# Designing a minibinder against a YhcH/YjgK/YiaL family protein

The target is a YhcH/YjgK/YiaL family protein from Lactobacillaceae.

Target sequence: MFLTNKNDSTAKFLATIPAFKPVFDLLNRDDLDNFPLGRFDLTNQIFGVAQEFDSLPDDNGRWESHQKNIDIQFVVSGTELIKSTHLDQLIVAEDALKKNDALYYGDFKGNYSRIILRPGDFAIFLPEDAHKPCLQVADSVKVKKIVVKVPYSLVF

Starting minibinder: MSALEKLERMMKSYYNSMKYVIEDEEDLKELEKFYERKAKELKKRKSDEELREEFSEFMKELRKKFGDYPSEAFQ

Co-folded model of the target and the binder:
């Protein structure tokens, strides 16, 4: 799992990976506040979704992971909490790999990281990185987020 | 903002997020019917706890019924 800002050294290092170049070209645009909501394609293999939502109480969140794709989550506006842990700590509740490239998990009692994303911050979740996204930090706020899916095989 | 107004706005925002990723016309019609029914049911609740429970059921059913689409809208 990576957590950085688009302007920071970790993002600059990640931008040297060829498969991520179209993603960083997107994230470095100055007009993302006006980026259209919905699904979009960056390449024949890389797609994304731009969305707006009100951040959720923890009880309405859902733990998930992806096996085919690397999951890149970038906050355009607002503030989002994402919880993250290794998938080995979790028990699969729903197998949606064939439909959505997703495993969904039940709640657990264990250790996790709290990841707070502000505008310009992003996280990268690899297949082993289970995450519980869309959460409120303190109170529900409106969040604009861009999520990009990059096939794991393009990077590794 | 009242609890009802907040949860109505949240419900609408998740409906819109799903609407932007569904391509099939019949699925869009089903999503709209589902949203209209759940929004009406939310207005029938009287306590903040009942409202939160109805919103939780909305999220569970939305994910179950329409989660066949690439689910970036529902991470």
């Amino acid at each position: 799992m990576f957590l950085t800002n688009k302007n920071d050294s970790t993002a600059k290092f990640l931008a040297t990976i060829p498969a991520f170049k179209p993603v960083f070209d997107l994230l470095n645009r100055d007009d993302l506040d006006n980026f259209p909501l919905g699904r979009f394609d960056l390449t024949n293999q890389i797609f994304g979704v731009a969305q707006e939502f009100d951040s959720l109480p923890d009880d309405n969140g859902r733990w998930e992971s992806h096996q085919k794709n690397i999951d890149i989550q970038f906050v355009v506006s607002g503030t989002e909490l994402i919880k993250s842990t290794h998938l080995d700590q979790l028990i699969v509740a729903e197998d949606a790999l064939k439909k959505n490239d997703a495993l969904y998990y039940g709640d657990f009692k264990g250790n996790y990281s709290r990841i707070i994303l502000r505008p310009g911050d992003f996280a990268i979740f690899l297949p082993e990185d289970a995450h519980k996204p869309c959460l409120q930090v303190a109170d529900s706020v409106k969040v604009k987020k861009i999520v990009v899916k990059v096939p794991y095989s393009l990077v590794f | 903002m009242s609890a009802l107004e907040k949860l109505e706005r949240m419900m609408k925002s998740y409906y819109n997020s799903m609407k932007y990723v569904i391509e099939d016309e019949e699925d869009l019609k089903e999503l709209e019917k589902f949203y209209e029914r759940k929004a009406k049911e939310l207005k029938k609740r009287k306590s903040d706890e009942e409202l939160r429970e109805e919103f939780s059921e909305f999220m569970k059913e939305l994910r179950k019924k329409f989660g066949d689409y690439p689910s970036e809208a529902f991470q």

Binding was never measured; every structure and outcome here is a computed prediction.

## Step 1: Positions 6 and 69

The binder changes from K to G at position 6 and Y to W at position 69, and the variant is far inferior by the score. The original residues only graze target S140 and N100, respectively. The variant cannot be placed reliably, so contacts offer no explanation, although glycine can destabilize a helix.

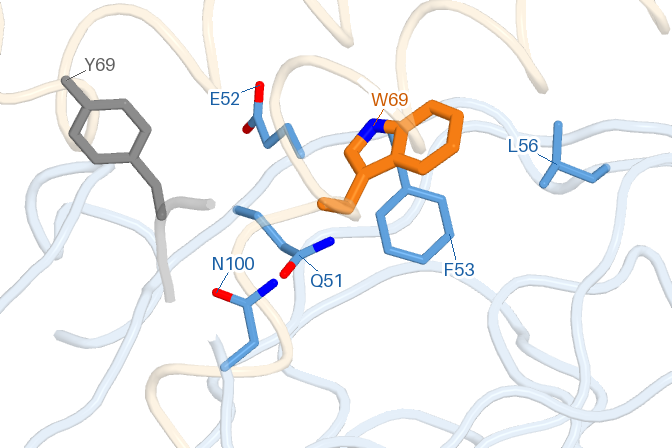
Y to W at position 69, overlaid on the earlier pose near target F53, L56 and N100, with the old side chain gray, the new orange and target residues blue. Each close-up shows one of several predicted models, with close polar atoms joined by dashes; the text goes by what most predictions agree on, which may be fewer bonds.

## Step 2: Positions 70 and 71

Substituting P to Y at position 70 and S to A at position 71 gives a far superior score. Position 70 trades faint contacts with target R39 and F47 for one with R62. A71 packs against target N100, whereas serine hydrogen-bonded to Y104. The pose shifts, and binder M10 and D68 gain contacts. Both substitutions should favor the third helix, a possible explanation, and both are kept.

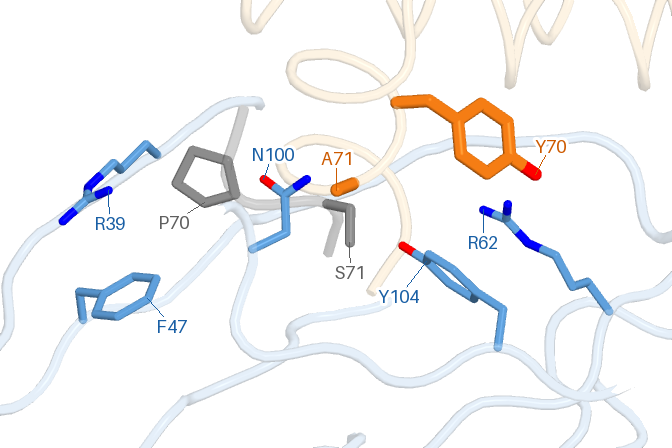
P to Y at position 70 and S to A at position 71, with target R39, R62, N100 and Y104.

## Step 3: Position 75

With Q to D at position 75, the design is superior by the score. This terminal residue keeps its hydrogen bonds to target Y104 and K149, loses contact with H66 and N100, and now packs against E64 and Y104. Nearby target R62 and K149 may favor the added negative charge enough to outweigh repulsion from E64. D75 is carried forward.

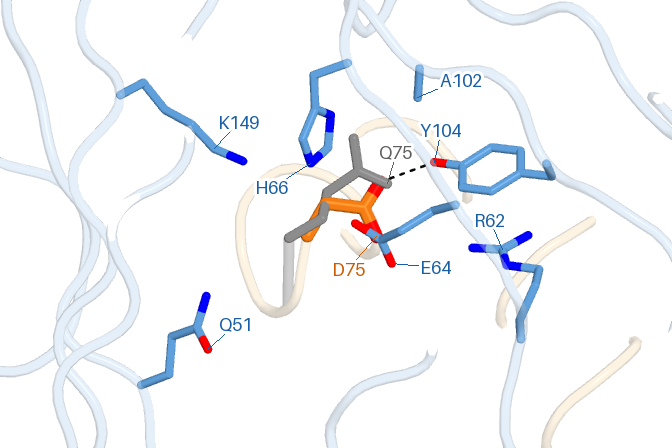
Q to D at position 75, with target R62, E64, Y104 and K149.

## Step 4: Positions 14, 17 and 20

Y to F at position 14, S to T at position 17 and Y to F at position 20 together yield a superior score. On this first helix, F14 still packs against target F53 and L56 but cannot hydrogen-bond to the D54 backbone. T17 keeps the bond to the target E52 backbone and adds packing against Q51, while F20 stays on target L37. A more nonpolar face may suit this surface, though no substitution is tested alone. All three are kept.

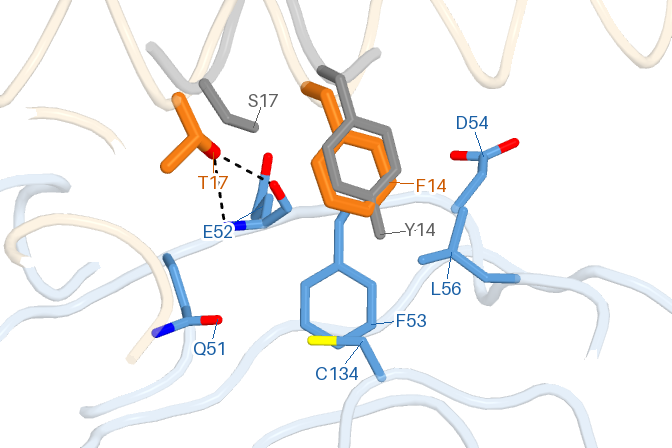
Y to F at position 14 and S to T at position 17, with target Q51, E52, F53 and L56.

## Step 5: Positions 63 and 75

Combining R to Y at position 63 with D to Q at position 75 proves far inferior to the best design so far. Y63 preserves arginine's hydrogen bond to the target N60 backbone and its packing against R62. Q75, however, loses the salt bridge that D75 now makes with target R62, which plausibly accounts for part of the drop.

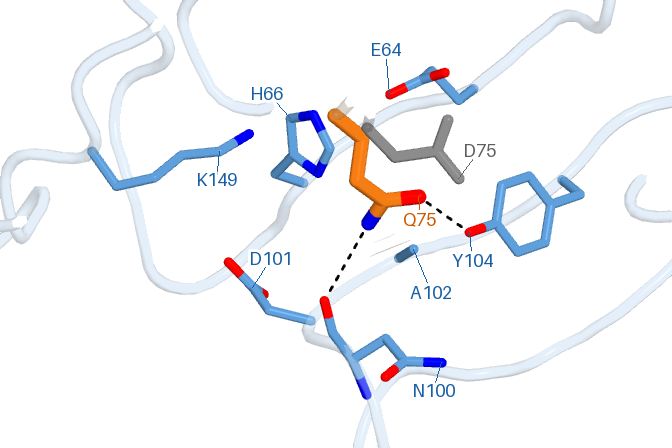
D to Q at position 75, with target H66, N100, Y104 and K149.

## Step 6: Position 55

The substitution F to L at position 55 is inferior by the score. Phenylalanine in the third helix packs against target L56 and N60. Leucine touches P57 and N60 but misses L56, and binder M10 loses target P57. The larger ring probably covers this nonpolar patch better, and F55 stays.

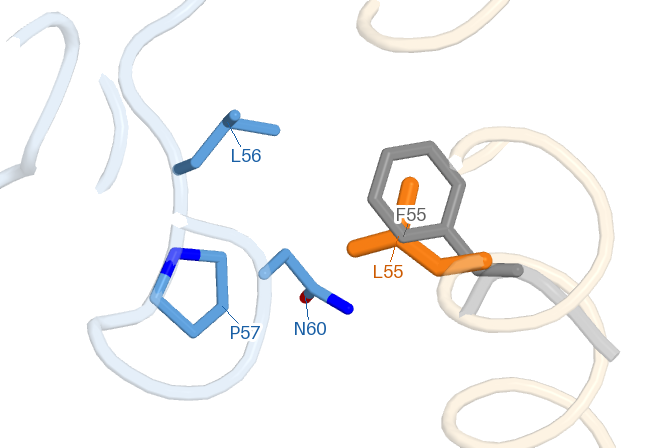
F to L at position 55, with target L56, P57 and N60.

## Step 7: Positions 71 and 75

An inferior score follows from A to S at position 71 with D to Q at position 75. Serine regains its hydrogen bond to target Y104, but Q75 again lacks the R62 salt bridge, and binder F74 loses target Q51. The added hydrogen bond apparently does not compensate.

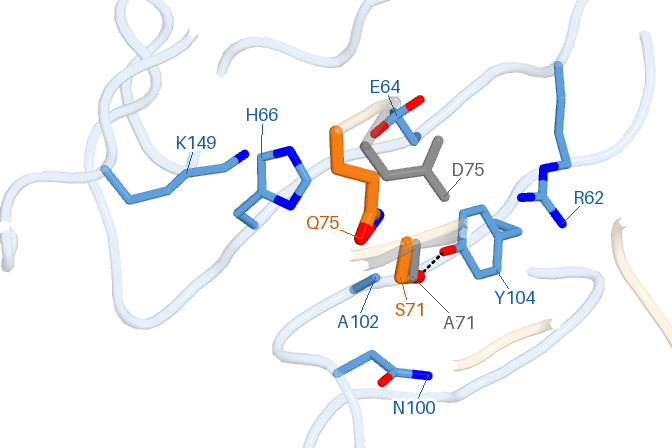
A to S at position 71 and D to Q at position 75, with target R62, N100 and Y104.

## Step 8: Positions 20, 59 and 63

This variant carries F to L at position 20, M to I at position 59 and R to F at position 63, and its score is far inferior. L20 and I59 keep their target partners, L37 and L56, and I59 adds N60. F63 reaches target Y104 but cannot hydrogen-bond to the N60 backbone. Binder M10 also loses target L56 and P57, so the cost may be spread over both helices.

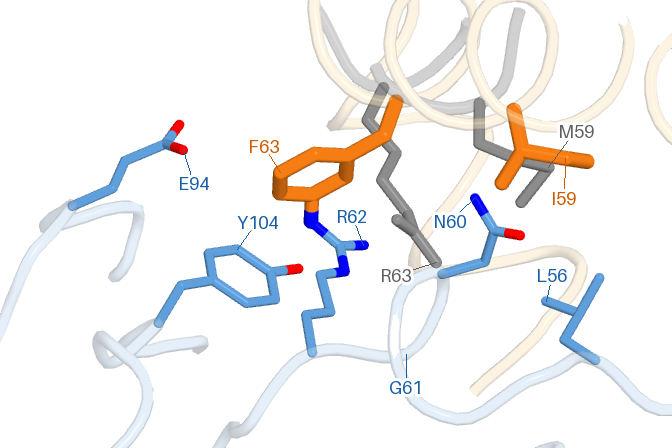
M to I at position 59 and R to F at position 63, with target L56, N60, R62 and Y104.

## Step 9: Position 63

By the score, R to E at position 63 is inferior to the best design so far. Binder R63 lies near target R62, so reversing its charge might seem helpful. Yet glutamate only packs against R62, forming no salt bridge, and gives up the hydrogen bond to the target N60 backbone. Here that bond seems to matter more than the repulsion.

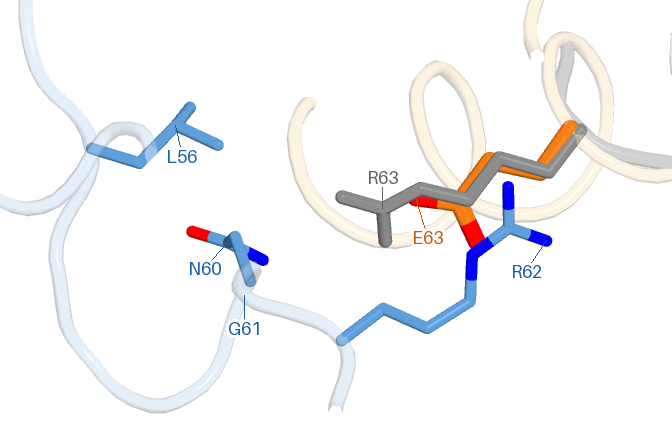
R to E at position 63, with target N60 and R62.

## Step 10: Positions 9 and 56

R to M at position 9 and S to Q at position 56 make a far inferior design. Binder R9 forms a salt bridge with target D54, and binder S56 hydrogen-bonds to target N60. Their replacements only brush these partners. Either lost polar interaction could explain the drop.

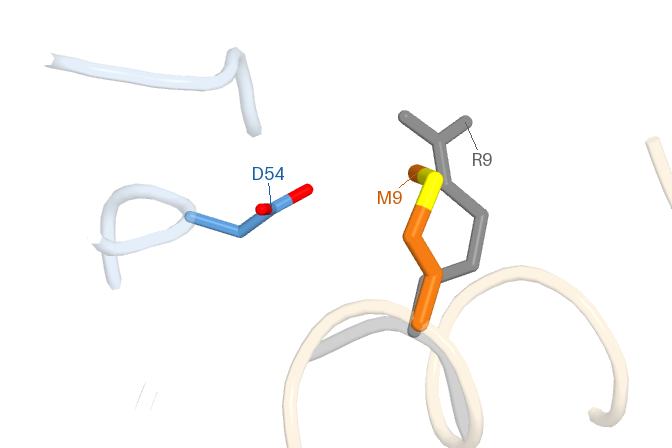
R to M at position 9, with target D54.

## Step 11: Positions 14 and 71

The score is far inferior with F to Y at position 14 and A to I at position 71. Y14 recovers its hydrogen bond to the target D54 backbone, and I71 packs against target Y104 as well as N100, but binder F74 loses target Q51. The branched isoleucine may crowd this end of the helix, though its effect is not isolated.

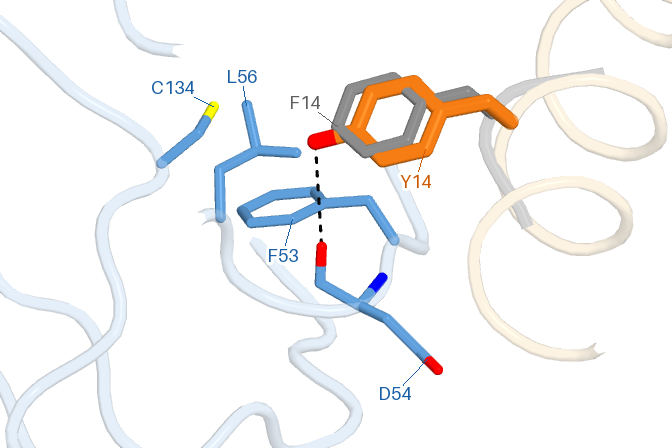
F to Y at position 14, with target F53, D54 and L56.

## Step 12: Positions 71 and 74

Changing A to F at position 71 and F to M at position 74 is far inferior by the score. Previously, A71 rests on target N100 and F74 on target Q51 and F53. The variant has no dependable predicted pose, so crowding at 71 and lost ring packing at 74 remain conjectures.

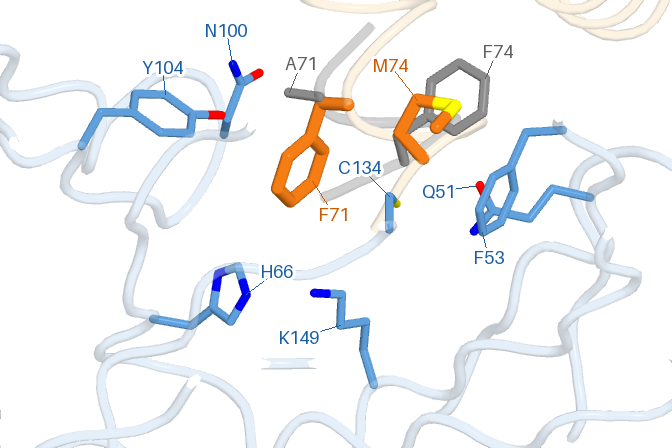
A to F at position 71 and F to M at position 74, with target Q51, F53 and N100.

## Step 13: Positions 10 and 63

M to R at position 10, paired with R to Q at position 63, gives an inferior score. R10 gains hydrogen bonds to target Q136, S140 and the S55 backbone but loses methionine's packing against L56. Q63, like E63, lacks the bond to the target N60 backbone. The new polar contacts seem insufficient to cover these losses.

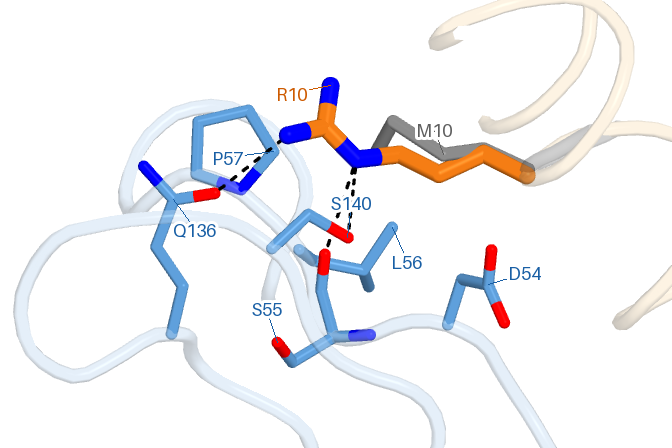
M to R at position 10, with target S55, L56, Q136 and S140.

## Step 14: Positions 17, 20 and 75

With T to V at position 17, F to E at position 20 and D to S at position 75, the score is essentially level. V17 loses the bond to the target E52 backbone, while E20 still touches target L37. S75 sheds both the attraction to target R62 and the repulsion from E64, keeping its bonds to H66, Y104 and K149. These effects may offset each other. The variant is not adopted.

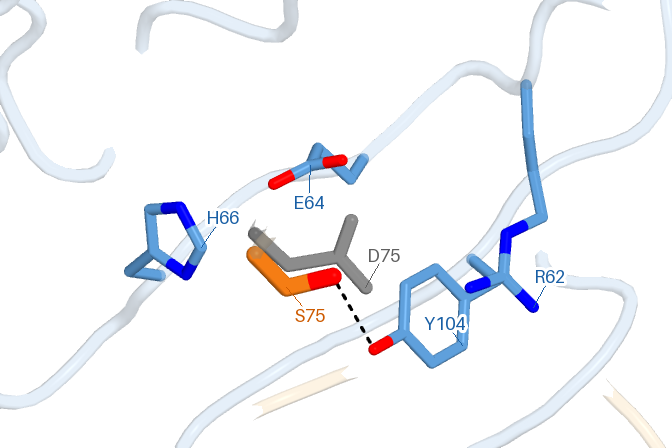
D to S at position 75, with target R62, E64, H66 and Y104.

## Step 15: Positions 55 and 74

The pair F to M at position 55 and F to Y at position 74 is far inferior. M55 loses target L56 and only grazes N60. Y74 keeps its packing against target Q51 and F53 and adds a hydrogen bond to the E52 backbone. Step 6 makes position 55 the likelier cause, although the tyrosine could contribute.

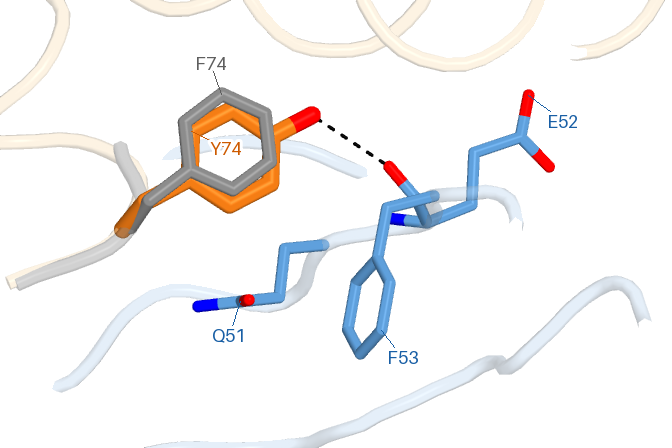
F to Y at position 74, with target Q51, E52 and F53.

## Step 16: Positions 10 and 21

Substituting M to I at position 10 and V to F at position 21 produces a design superior by the score. I10 keeps target D54 and exchanges L56 and P57 for S140. F21 packs against target G38, R39 and V49, a surface that valine hardly reaches. Binder K6 also gains a hydrogen bond to target Q136 and packing against S140. Fuller contact along the first helix may explain the gain, and both substitutions are kept.

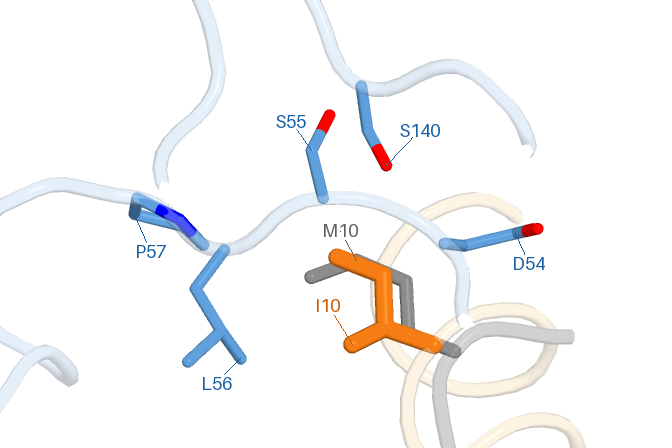
M to I at position 10, with target D54, L56, P57 and S140.

## Step 17: Positions 14, 68 and 71

Together, F to Y at position 14, D to H at position 68 and A to G at position 71 are inferior to the best design so far. Y14 adds no hydrogen bond this time. H68 hydrogen-bonds to target N100 and the K99 backbone but loses aspartate's salt bridge with K99. G71 has little contact with target N100 and may loosen the helix. Any of the three could contribute.

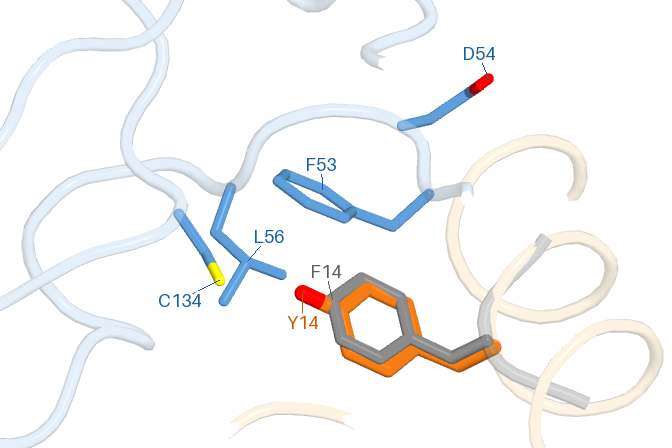
F to Y at position 14, with target F53, D54 and L56.

## Step 18: Positions 6 and 10

K to N at position 6 with I to Y at position 10 scores as far inferior. K6 forms a salt bridge with target D139 and contacts Q136 and S140, whereas the shorter, neutral asparagine makes no lasting contact. Y10 adds a hydrogen bond to target S140, but binder M59 loses target L56. Losing the lysine is a plausible cause, as is the tyrosine's bulk.

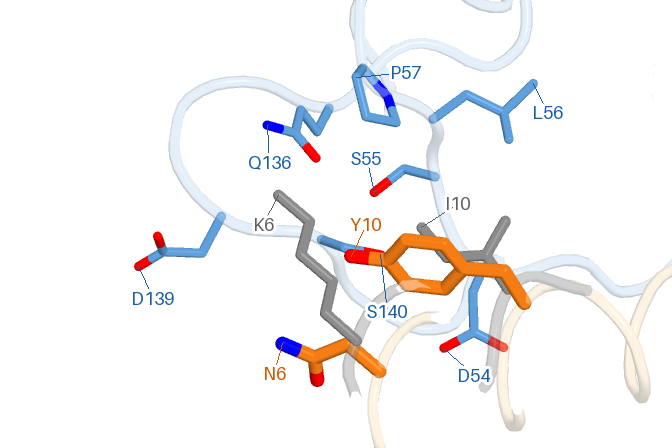
K to N at position 6 and I to Y at position 10, with target Q136, D139 and S140.

## What the predictions favor

The best design comes from step 16 and retains the substitutions of steps 2, 3 and 4. It is far superior to the start by the score, with a confidently predicted interface.

Final minibinder: MSALEKLERIMKSFYNTMKFFIEDEEDLKELEKFYERKAKELKKRKSDEELREEFSEFMKELRKKFGDYYAEAFD

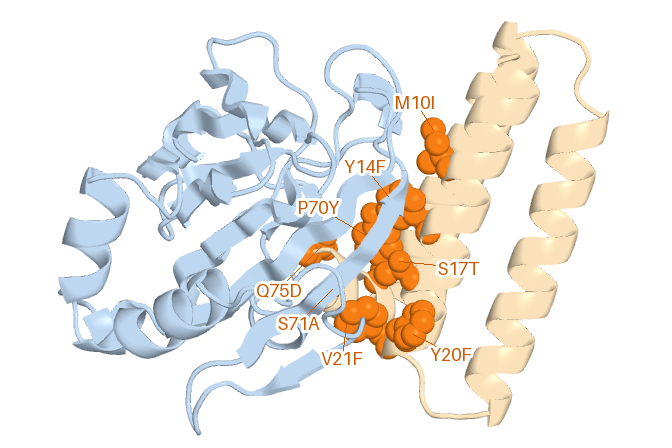
The final complex, with the target pale blue, the binder pale orange and side chains that differ from the start as orange spheres.

The predictions favor nonpolar packing around target F53 and L56, supplied by binder F14, F55, M59 and F74, with the clearest evidence for the ring at 55. Binder I10 and F21, favored as a pair, extend the first helix's contacts to target S140 and V49. T17 meets target Q51 and E52, while position 20, against target L37, appears tolerant.

Around this packing, they favor complementary charges: binder K6 with target D139, R9 with D54, D68 with K99 and D75 with R62, although serine at 75 is tolerated in one combination. Target N60 appears to want hydrogen-bonding partners, supplied by binder S56 and R63, and alanine suits binder position 71 beside target N100.

The predictions argue against smaller side chains at binder position 55, glutamine at 75 and glutamate at 63. Bulk at 71 also looks unfavorable, though it is tested only alongside other substitutions. An extra hydrogen bond or the removal of a like-charge pair does not ensure stronger predicted binding, especially when existing packing or a salt bridge is lost.